Side-chain edits in a minibinder against a Fusarium Y3-like protein

The target is the glycan binding protein Y3-like domain-containing protein from Fusarium, possibly just one domain of it.

Target sequence: MKLTSFLITIGASSAAAFPNTLHKRDCHESGVTWGAEKFLALQTAQEYCDGKINRPFTTAGQYINKCVNLSSNKKMDFFLRYDSEIPADGPPHAVEKNLCTEYFHREINGCDHGGRSSYPATEGAGALTFSADPNEGNCA

Starting binder: DEEPPVELTKFGVTLVVDKNLNIRIQDANGKELSEAEFKAAMRKRYGEDVSDKDLDELLAQMEAEARKKLKEQQ

A model of the two together, with the target as the first chain:
């Protein structure tokens, strides 16, 4: 019987296995666009990530949604969902302001008709889902 | 007649329009920005993947709004 010394050293550089920032994006392909209201949408998302849409979460699957009028006949519907488990006896988990802002900005810049993206958990951040959509009309 | 310059503040920058409709761009601290510095500031604020087309359209809209504001004062 052949003794095969089979040493497979898994390289220390595993960056290709966990690329920073990969997410699953799902853009709408038609309908209302951000258009002239894109930068107002970007500004609004930044403002809401200061405690309005990223309030602490207590359980997985909780979400906060918001509606903001961008013009007389265009609104932004957007939400943030926390997808990772939160221990029942642990503190609520808030999404850090800069991360919240960055991910909403990616939706708005990356999807002309709006979209939805899911991000896997990383070291120091739970799994998240972001949605931002321009829609005709006004908020209720 | 010396009229005060018209200012338009949006998106963290101020456009200052003089009587000859010349426009200067300033940041929140009053530092003057070139067009390239404006675009860099907007990308730093709103995302590195903001396109040049969107930034060109934004600046054009803001310049037109600022010039319209000056003409309405006269």
């Amino acid at each position: 019987m052949k003794l095969t010394s089979f040493l497979i050293t898994i390289g220390a550089s595993s960056a290709a296995a966990f690329p920073n920032t990969l997410h699953k994006r799902d853009c709408h392909e038609s309908g209302v666009t951000w258009g002239a209201e894109k930068f107002l949408a970007l500004q609004t998302a930044q403002e809401y990530c200061d405690g309005k849409i990223n309030r602490p979460f207590t359980t997985a699957g909780q979400y906060i949604n918001k509606c903001v009028n961008l013009s007389s006949n265009k609104k932004m519907d957007f939400f943030l969902r926390y997808d990772s488990e939160i221990p029942a006896d642990g503190p609520p988990h808030a999404v850090e302001k800069n991360l919240c802002t960055e991910y909403f900005h990616r939706e708005i810049n990356g999807c002309d008709h709006g979209g939805r993206s899911s991000y896997p958990a990383t070291e120091g951040a739970g799994a998240l889902t972001f949605s931002a959509d321009p829609n005709e009309g006004n908020c209720a | 007649d010396e009229e005060p310059p018209v200012e338009l503040t949006k998106f963290g920058v101020t456009l200052v329009v003089d009587k000859n409709l010349n426009i200067r761009i300033q940041d929140a601290n009053g530092k003057e920005l070139s067009e390239a510095e404006f675009k860099a500031a907007m990308r730093k604020r709103y995302g590195e993947d903001v396109s040049d087309k969107d930034l060109d359209e934004l600046l054009a809209q803001m310049e037109a709004e600022a010039r319209k504001k000056l003409k309405e004062q006269q």

All structures and binding outcomes here are a model's presumably reasonable estimates, not measurements.

1. Computationally, the binder carrying Arg45 to Asn and Tyr46 to Asn binds far less favorably than the starting design. In the helix they share, Arg45 only grazes the target, whereas Tyr46 lies against target Phe39, Leu42, Gln43 and His105. The variant cannot be placed reliably, perhaps because a small amide cannot cover the ring's footprint.

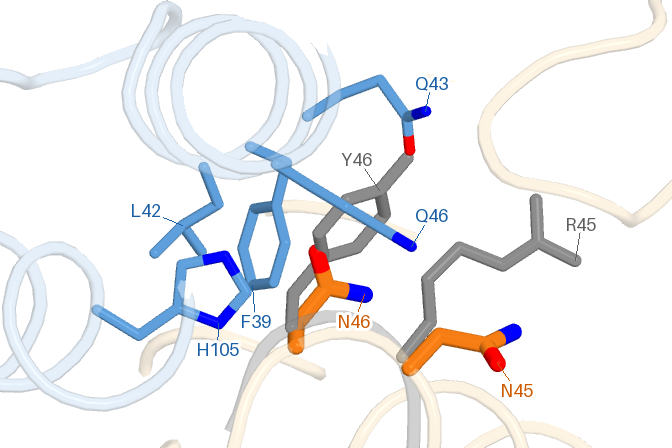
Tyr46 to Asn and Arg45 to Asn near target Phe39, Leu42, Gln43 and His105, with old side chains gray, new ones orange and target residues blue. Dashes in these pictures mark polar contacts in a single prediction; the text counts only contacts that most of the models share.

2. With Phe11 to Tyr, Gly47 to Val and Asp54 to Asn, the predicted grip loosens sharply, leaving the binder's position uncertain. The binder's loop residue Phe11 had rested on target Phe39, Leu40 and Gln43, and its Gly47 had skirted target His105 and Asn109. Neutralizing helical Asp54 forfeits a salt bridge to target Lys38, one possible cause.

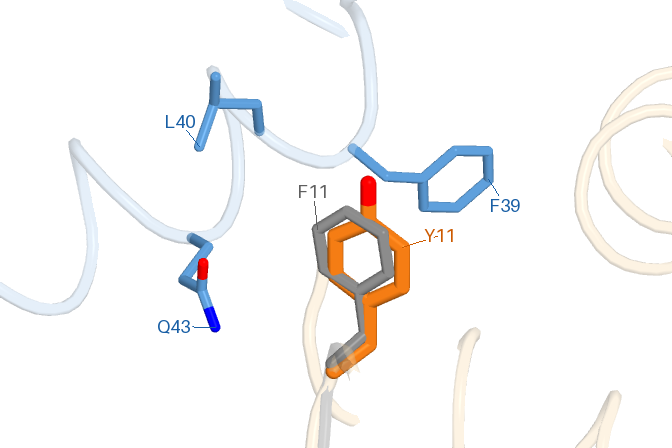
Phe11 to Tyr, overlaid on the earlier pose, beside target Phe39, Leu40 and Gln43.

3. The variant with Phe11 to Tyr, Leu58 to His and Glu63 to Lys has a higher estimated affinity and becomes the working design. Tyr11 keeps its predecessor's contacts, His58 still meets target Phe39, and position 63 makes no steady contact. Binder Arg45 and Tyr46 gain hydrogen bonds to target Gln43, while binder Met42 leaves target Phe39. The new bonds may help, but no edit can be credited alone.

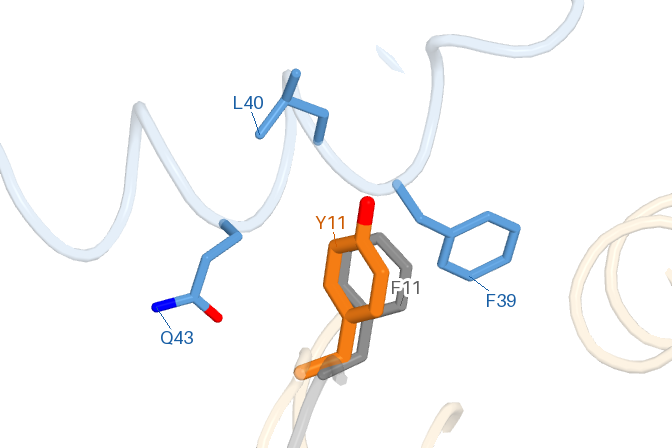
Phe11 to Tyr beside target Phe39, Leu40 and Gln43.

4. Pro5 to Ala with Val50 to Leu moves predicted binding upward, and both are carried forward. Position 5, in a binder strand, has no lasting target contact. The longer loop residue Leu50 reaches target Asn109 as well as Phe39, and binder Asp49 now also packs against that asparagine. This fuller packing may outweigh the loss of both new hydrogen bonds to target Gln43.

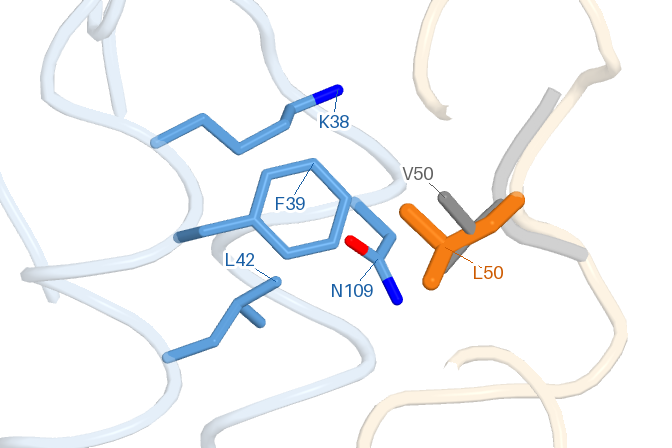
Val50 to Leu among target Lys38, Phe39, Leu42 and Asn109.

5. As for Arg45 to Tyr and His58 to Val, the binder is expected to bind much worse than the working design. Tyr45 brushes target His105, much as arginine did, Val58 retains target Phe39, and binder Met42 returns to that ring. These contacts do not explain the decline.

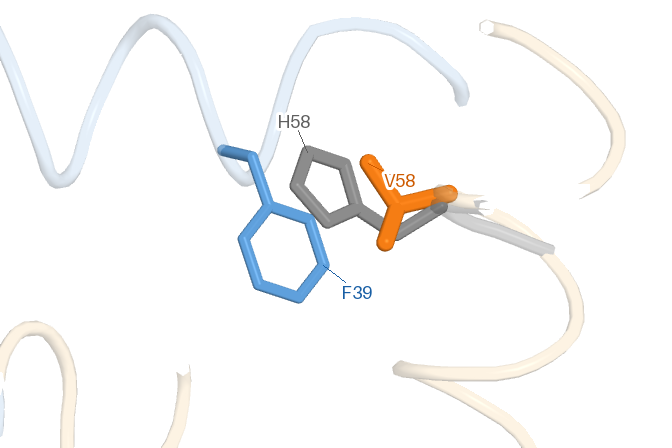
His58 to Val beside target Phe39.

6. In the model, Arg45 to Glu with Asp54 to Ala compares very unfavorably with the working design and yields no dependable pose. One edit reverses a charge at the rim of the interface, and the other removes the carboxylate paired with target Lys38. Either could be responsible.

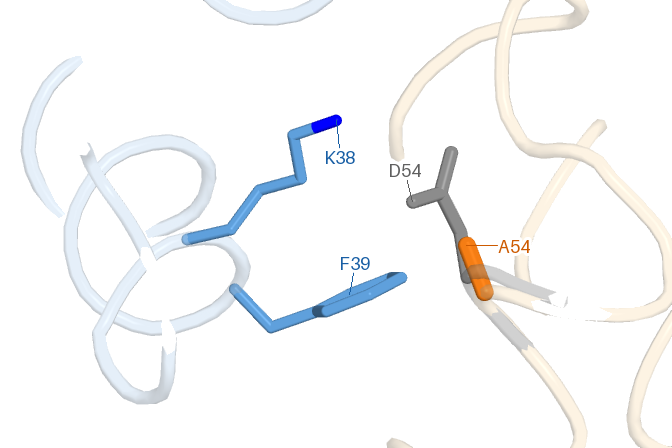
Asp54 to Ala, overlaid on the earlier pose, near target Lys38 and Phe39.

7. Tyr11 to Leu, Leu55 to Tyr and Gln61 to Ile greatly loosen the predicted grip, and no clear placement emerges. In the working design, Tyr11 both packs and hydrogen-bonds to the backbone of target Leu40, a bond the leucine side chain cannot make. In the binder's second helix, Leu55 had touched target Phe39 and Gln61 target Ala36, so these edits may also disturb the fit.

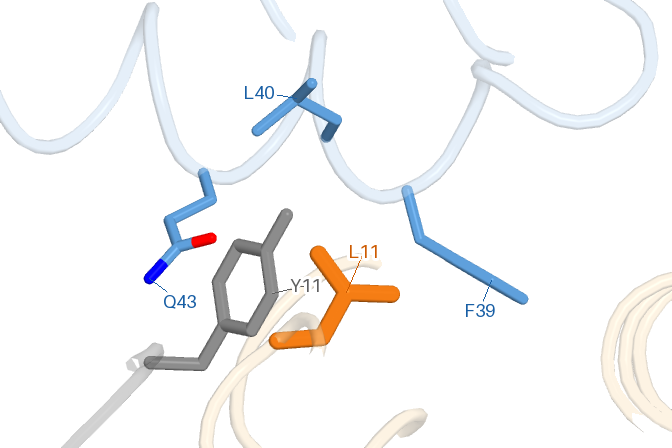
Tyr11 to Leu near target Phe39, Leu40 and Gln43.

8. With Tyr46 to Phe and His58 to Phe, estimated affinity stays close to that of the working design, which is retained. Phe46 still covers target Phe39, Leu42 and Gln43, and trades packing against target His105 for a backbone hydrogen bond to it. Phe58 stays on target Phe39. At position 46 the ring seems to matter more than the hydroxyl.

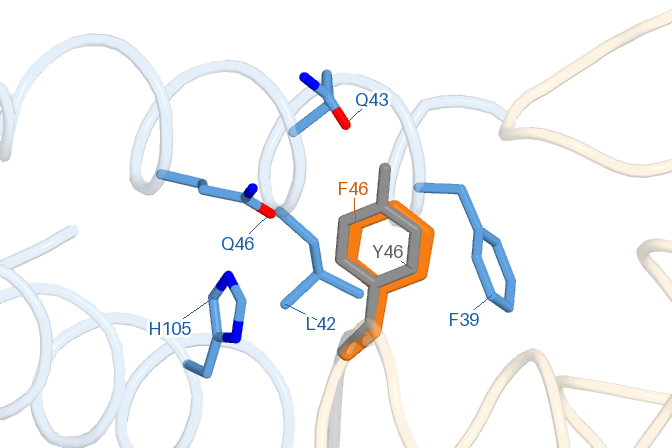
Tyr46 to Phe among target Phe39, Leu42, Gln43 and His105.

9. For Arg45 to His with Tyr46 to Asn, predicted binding falls steeply, and the pose is unresolved. As in trial 1, asparagine probably cannot replace the ring's broad contact with the target's helices, although binder Arg45 again changes with it.

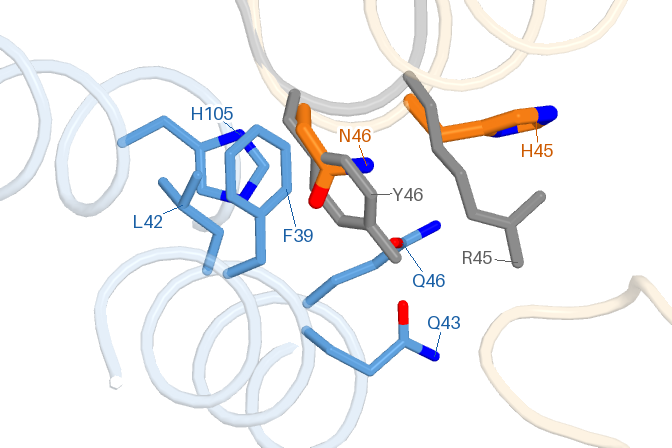
Tyr46 to Asn and Arg45 to His near target Phe39, Leu42, Gln43 and His105.

10. Given Asp49 to Gln and His58 to Phe, the binder ends up binding far worse in the prediction. The longer, neutral Gln49 touches target Asn109 but loses aspartate's hydrogen bond to it, and binder Tyr46 slips off target His105. Phe58 keeps target Phe39 and was tolerated in trial 8, so suspicion falls on the loop edit at 49.

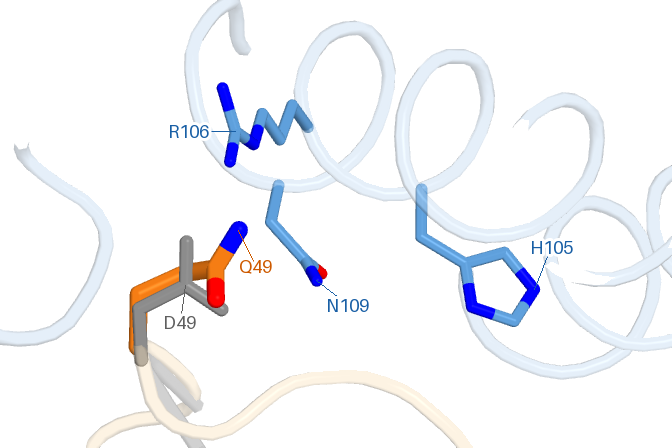
Asp49 to Gln near target His105, Arg106 and Asn109.

11. The binder carrying Arg45 to Lys and His58 to Ser is computed to bind much less favorably. Lys45 preserves the charge and the glancing contact with target Gln46 and His105, while Ser58 still touches target Phe39. The contacts offer no explanation, though positive charge at 45 evidently does not guarantee the result.

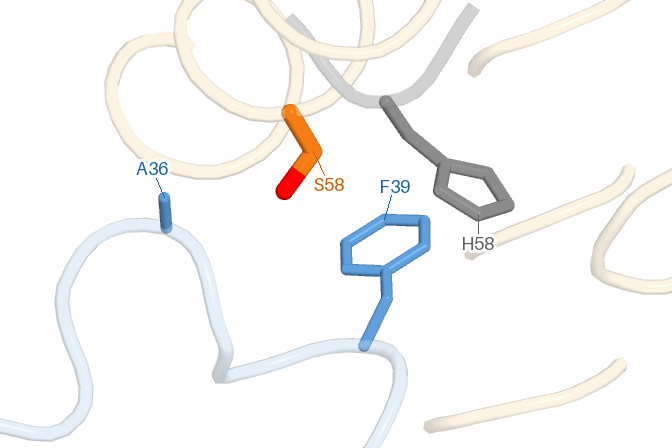
His58 to Ser near target Ala36 and Phe39.

12. Under Tyr11 to Leu and Asp49 to Asn, the modelled grip slackens greatly and the binder finds no reliable position. It gives up the ring lying on target Phe39, Leu40 and Gln43, along with the charge on its hydrogen-bond partner for target Asn109. The two costs cannot be separated.

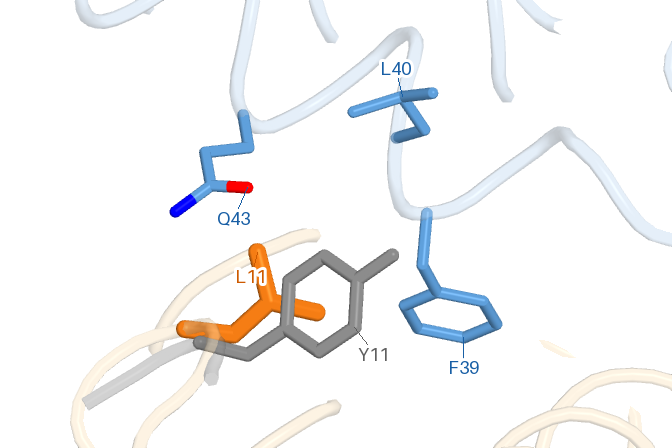
Tyr11 to Leu beside target Phe39, Leu40 and Gln43.

13. The affinity estimated for Asp54 to Asn with His58 to Phe is far below that of the working design. The salt bridge to target Lys38 becomes a neutral hydrogen bond, Phe58 stays on target Phe39, and binder Asp49 stops packing against target Asn109. Regained hydrogen bonds from binder Arg45 and Tyr46 to target Gln43 do not compensate, suggesting that the charge at 54 matters.

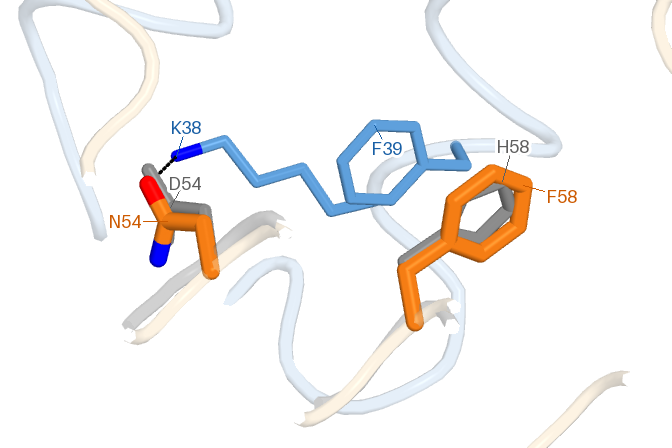
Asp54 to Asn and His58 to Phe beside target Lys38 and Phe39.

14. Tyr46 to Arg with Asp49 to Asn sends predicted binding far downward, without a trustworthy pose. A flexible cation probably suits the partly nonpolar patch around target Phe39 and Leu42 less well than a ring, and the contact with target Asn109 may suffer too.

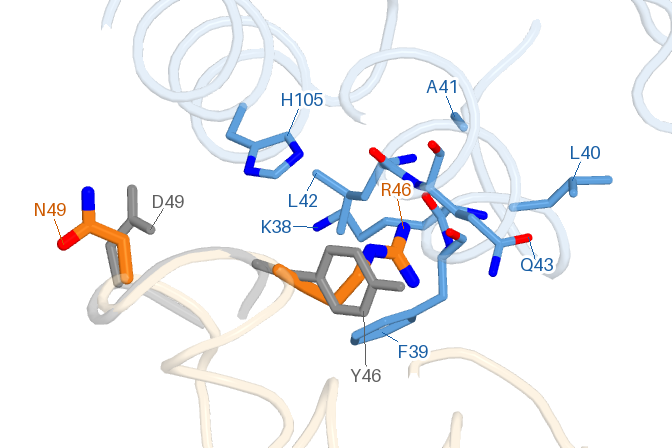
Tyr46 to Arg and Asp49 to Asn, overlaid on the earlier pose, near target Phe39, Leu42, Gln43 and His105.

15. With Asp54 to Val, His58 to Met and Gln61 to Leu, the binder is expected to bind much worse, and its placement is uncertain. All three make the helix facing target Lys38, Phe39 and Ala36 more hydrophobic, which apparently cannot make up for the lost salt bridge.

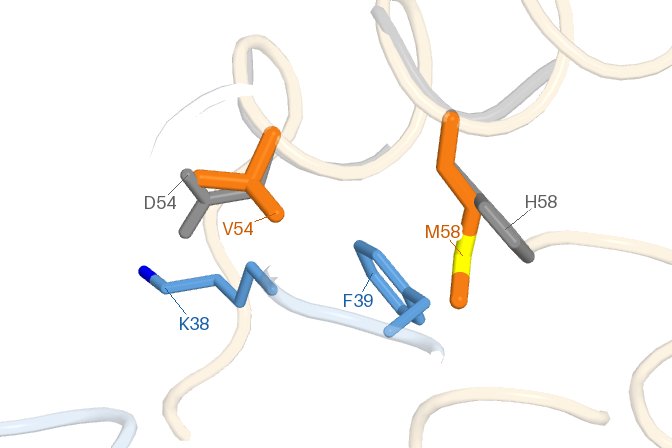
Asp54 to Val and His58 to Met, overlaid on the earlier pose, near target Lys38 and Phe39.

16. Computationally, Leu50 to Met, Asp54 to Gly and Gln61 to Phe bind far less favorably, with no settled pose. Glycine removes the partner of target Lys38 and may destabilize the binder's helix. Any effects of methionine near target Phe39 and Asn109, or of a ring near target Ala36, cannot be distinguished.

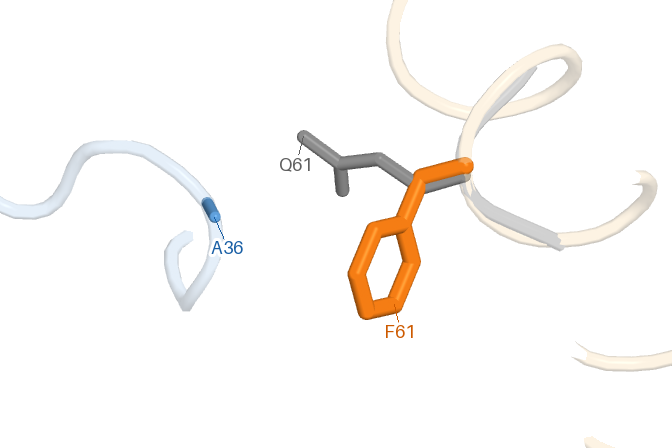
Gln61 to Phe, overlaid on the earlier pose, beside target Ala36.

17. The predicted grip of the variant with Tyr11 to Lys and His58 to Leu weakens greatly, and its position is unclear. Leu58 restores the starting residue beside target Phe39, so the likelier cause is a charged chain replacing the ring against target Phe39 and Leu40.

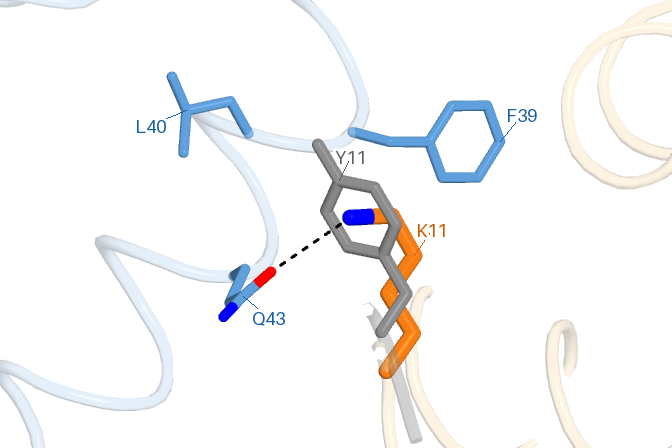
Tyr11 to Lys near target Phe39, Leu40 and Gln43.

18. With Leu21 to Gly and His58 to Gly, estimated affinity is higher, and both edits are kept. Position 21, in a binder strand, has no steady target contact, and Gly58 only skims target Ala36 and Phe39. Binder Phe38 and Met42 now meet target Phe39 as binder Tyr46 and Leu50 leave it, and binder Arg45 hydrogen-bonds to target Gln43. Removing the side chain at 58 may allow this repacking, though the edit is not tested alone.

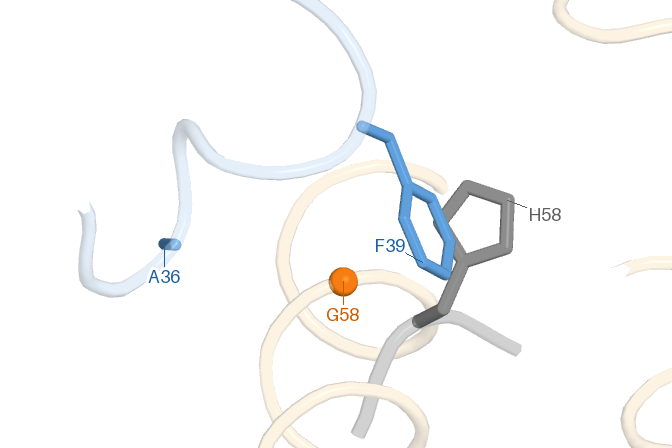
His58 to Gly near target Ala36 and Phe39.

The best design comes from trial 18, has a confidently modelled interface, and is predicted to bind far better than the start. It carries Pro5 to Ala, Phe11 to Tyr, Leu21 to Gly, Val50 to Leu, Leu58 to Gly and Glu63 to Lys.

Final binder: DEEPAVELTKYGVTLVVDKNGNIRIQDANGKELSEAEFKAAMRKRYGEDLSDKDLDEGLAQMKAEARKKLKEQQ

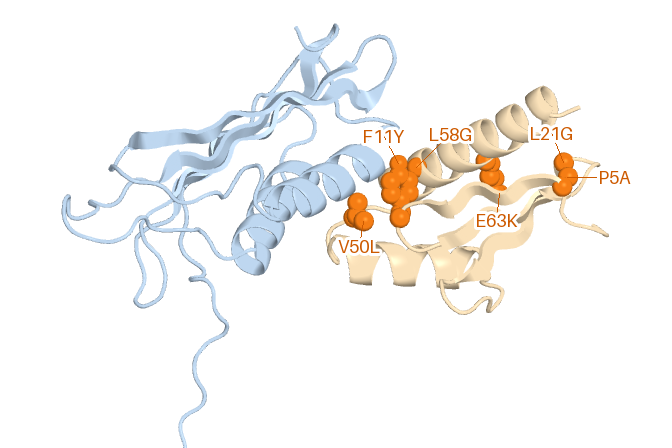
The final complex, with the target pale blue, the binder pale orange and side chains that differ from the start as orange spheres.

For this target, the predictions favor surrounding its Phe39 with aromatic and nonpolar side chains, here binder Tyr11, Phe38, Met42, Leu55 and Met62. They favor rings at binder position 11, over target Leu40 and Gln43, and at 46, over target Leu42, Gln43 and His105, where phenylalanine also appears acceptable. Around this core they favor binder Asp54 paired with target Lys38, binder Asp49 and Leu50 against target Asn109, and binder Arg45 within reach of target Gln43. Position 58 needs no large side chain, although a small one is no guarantee. The edits to avoid appear to be removing either ring, neutralizing either aspartate and replacing Arg45, with the caution that each was tried only alongside other changes.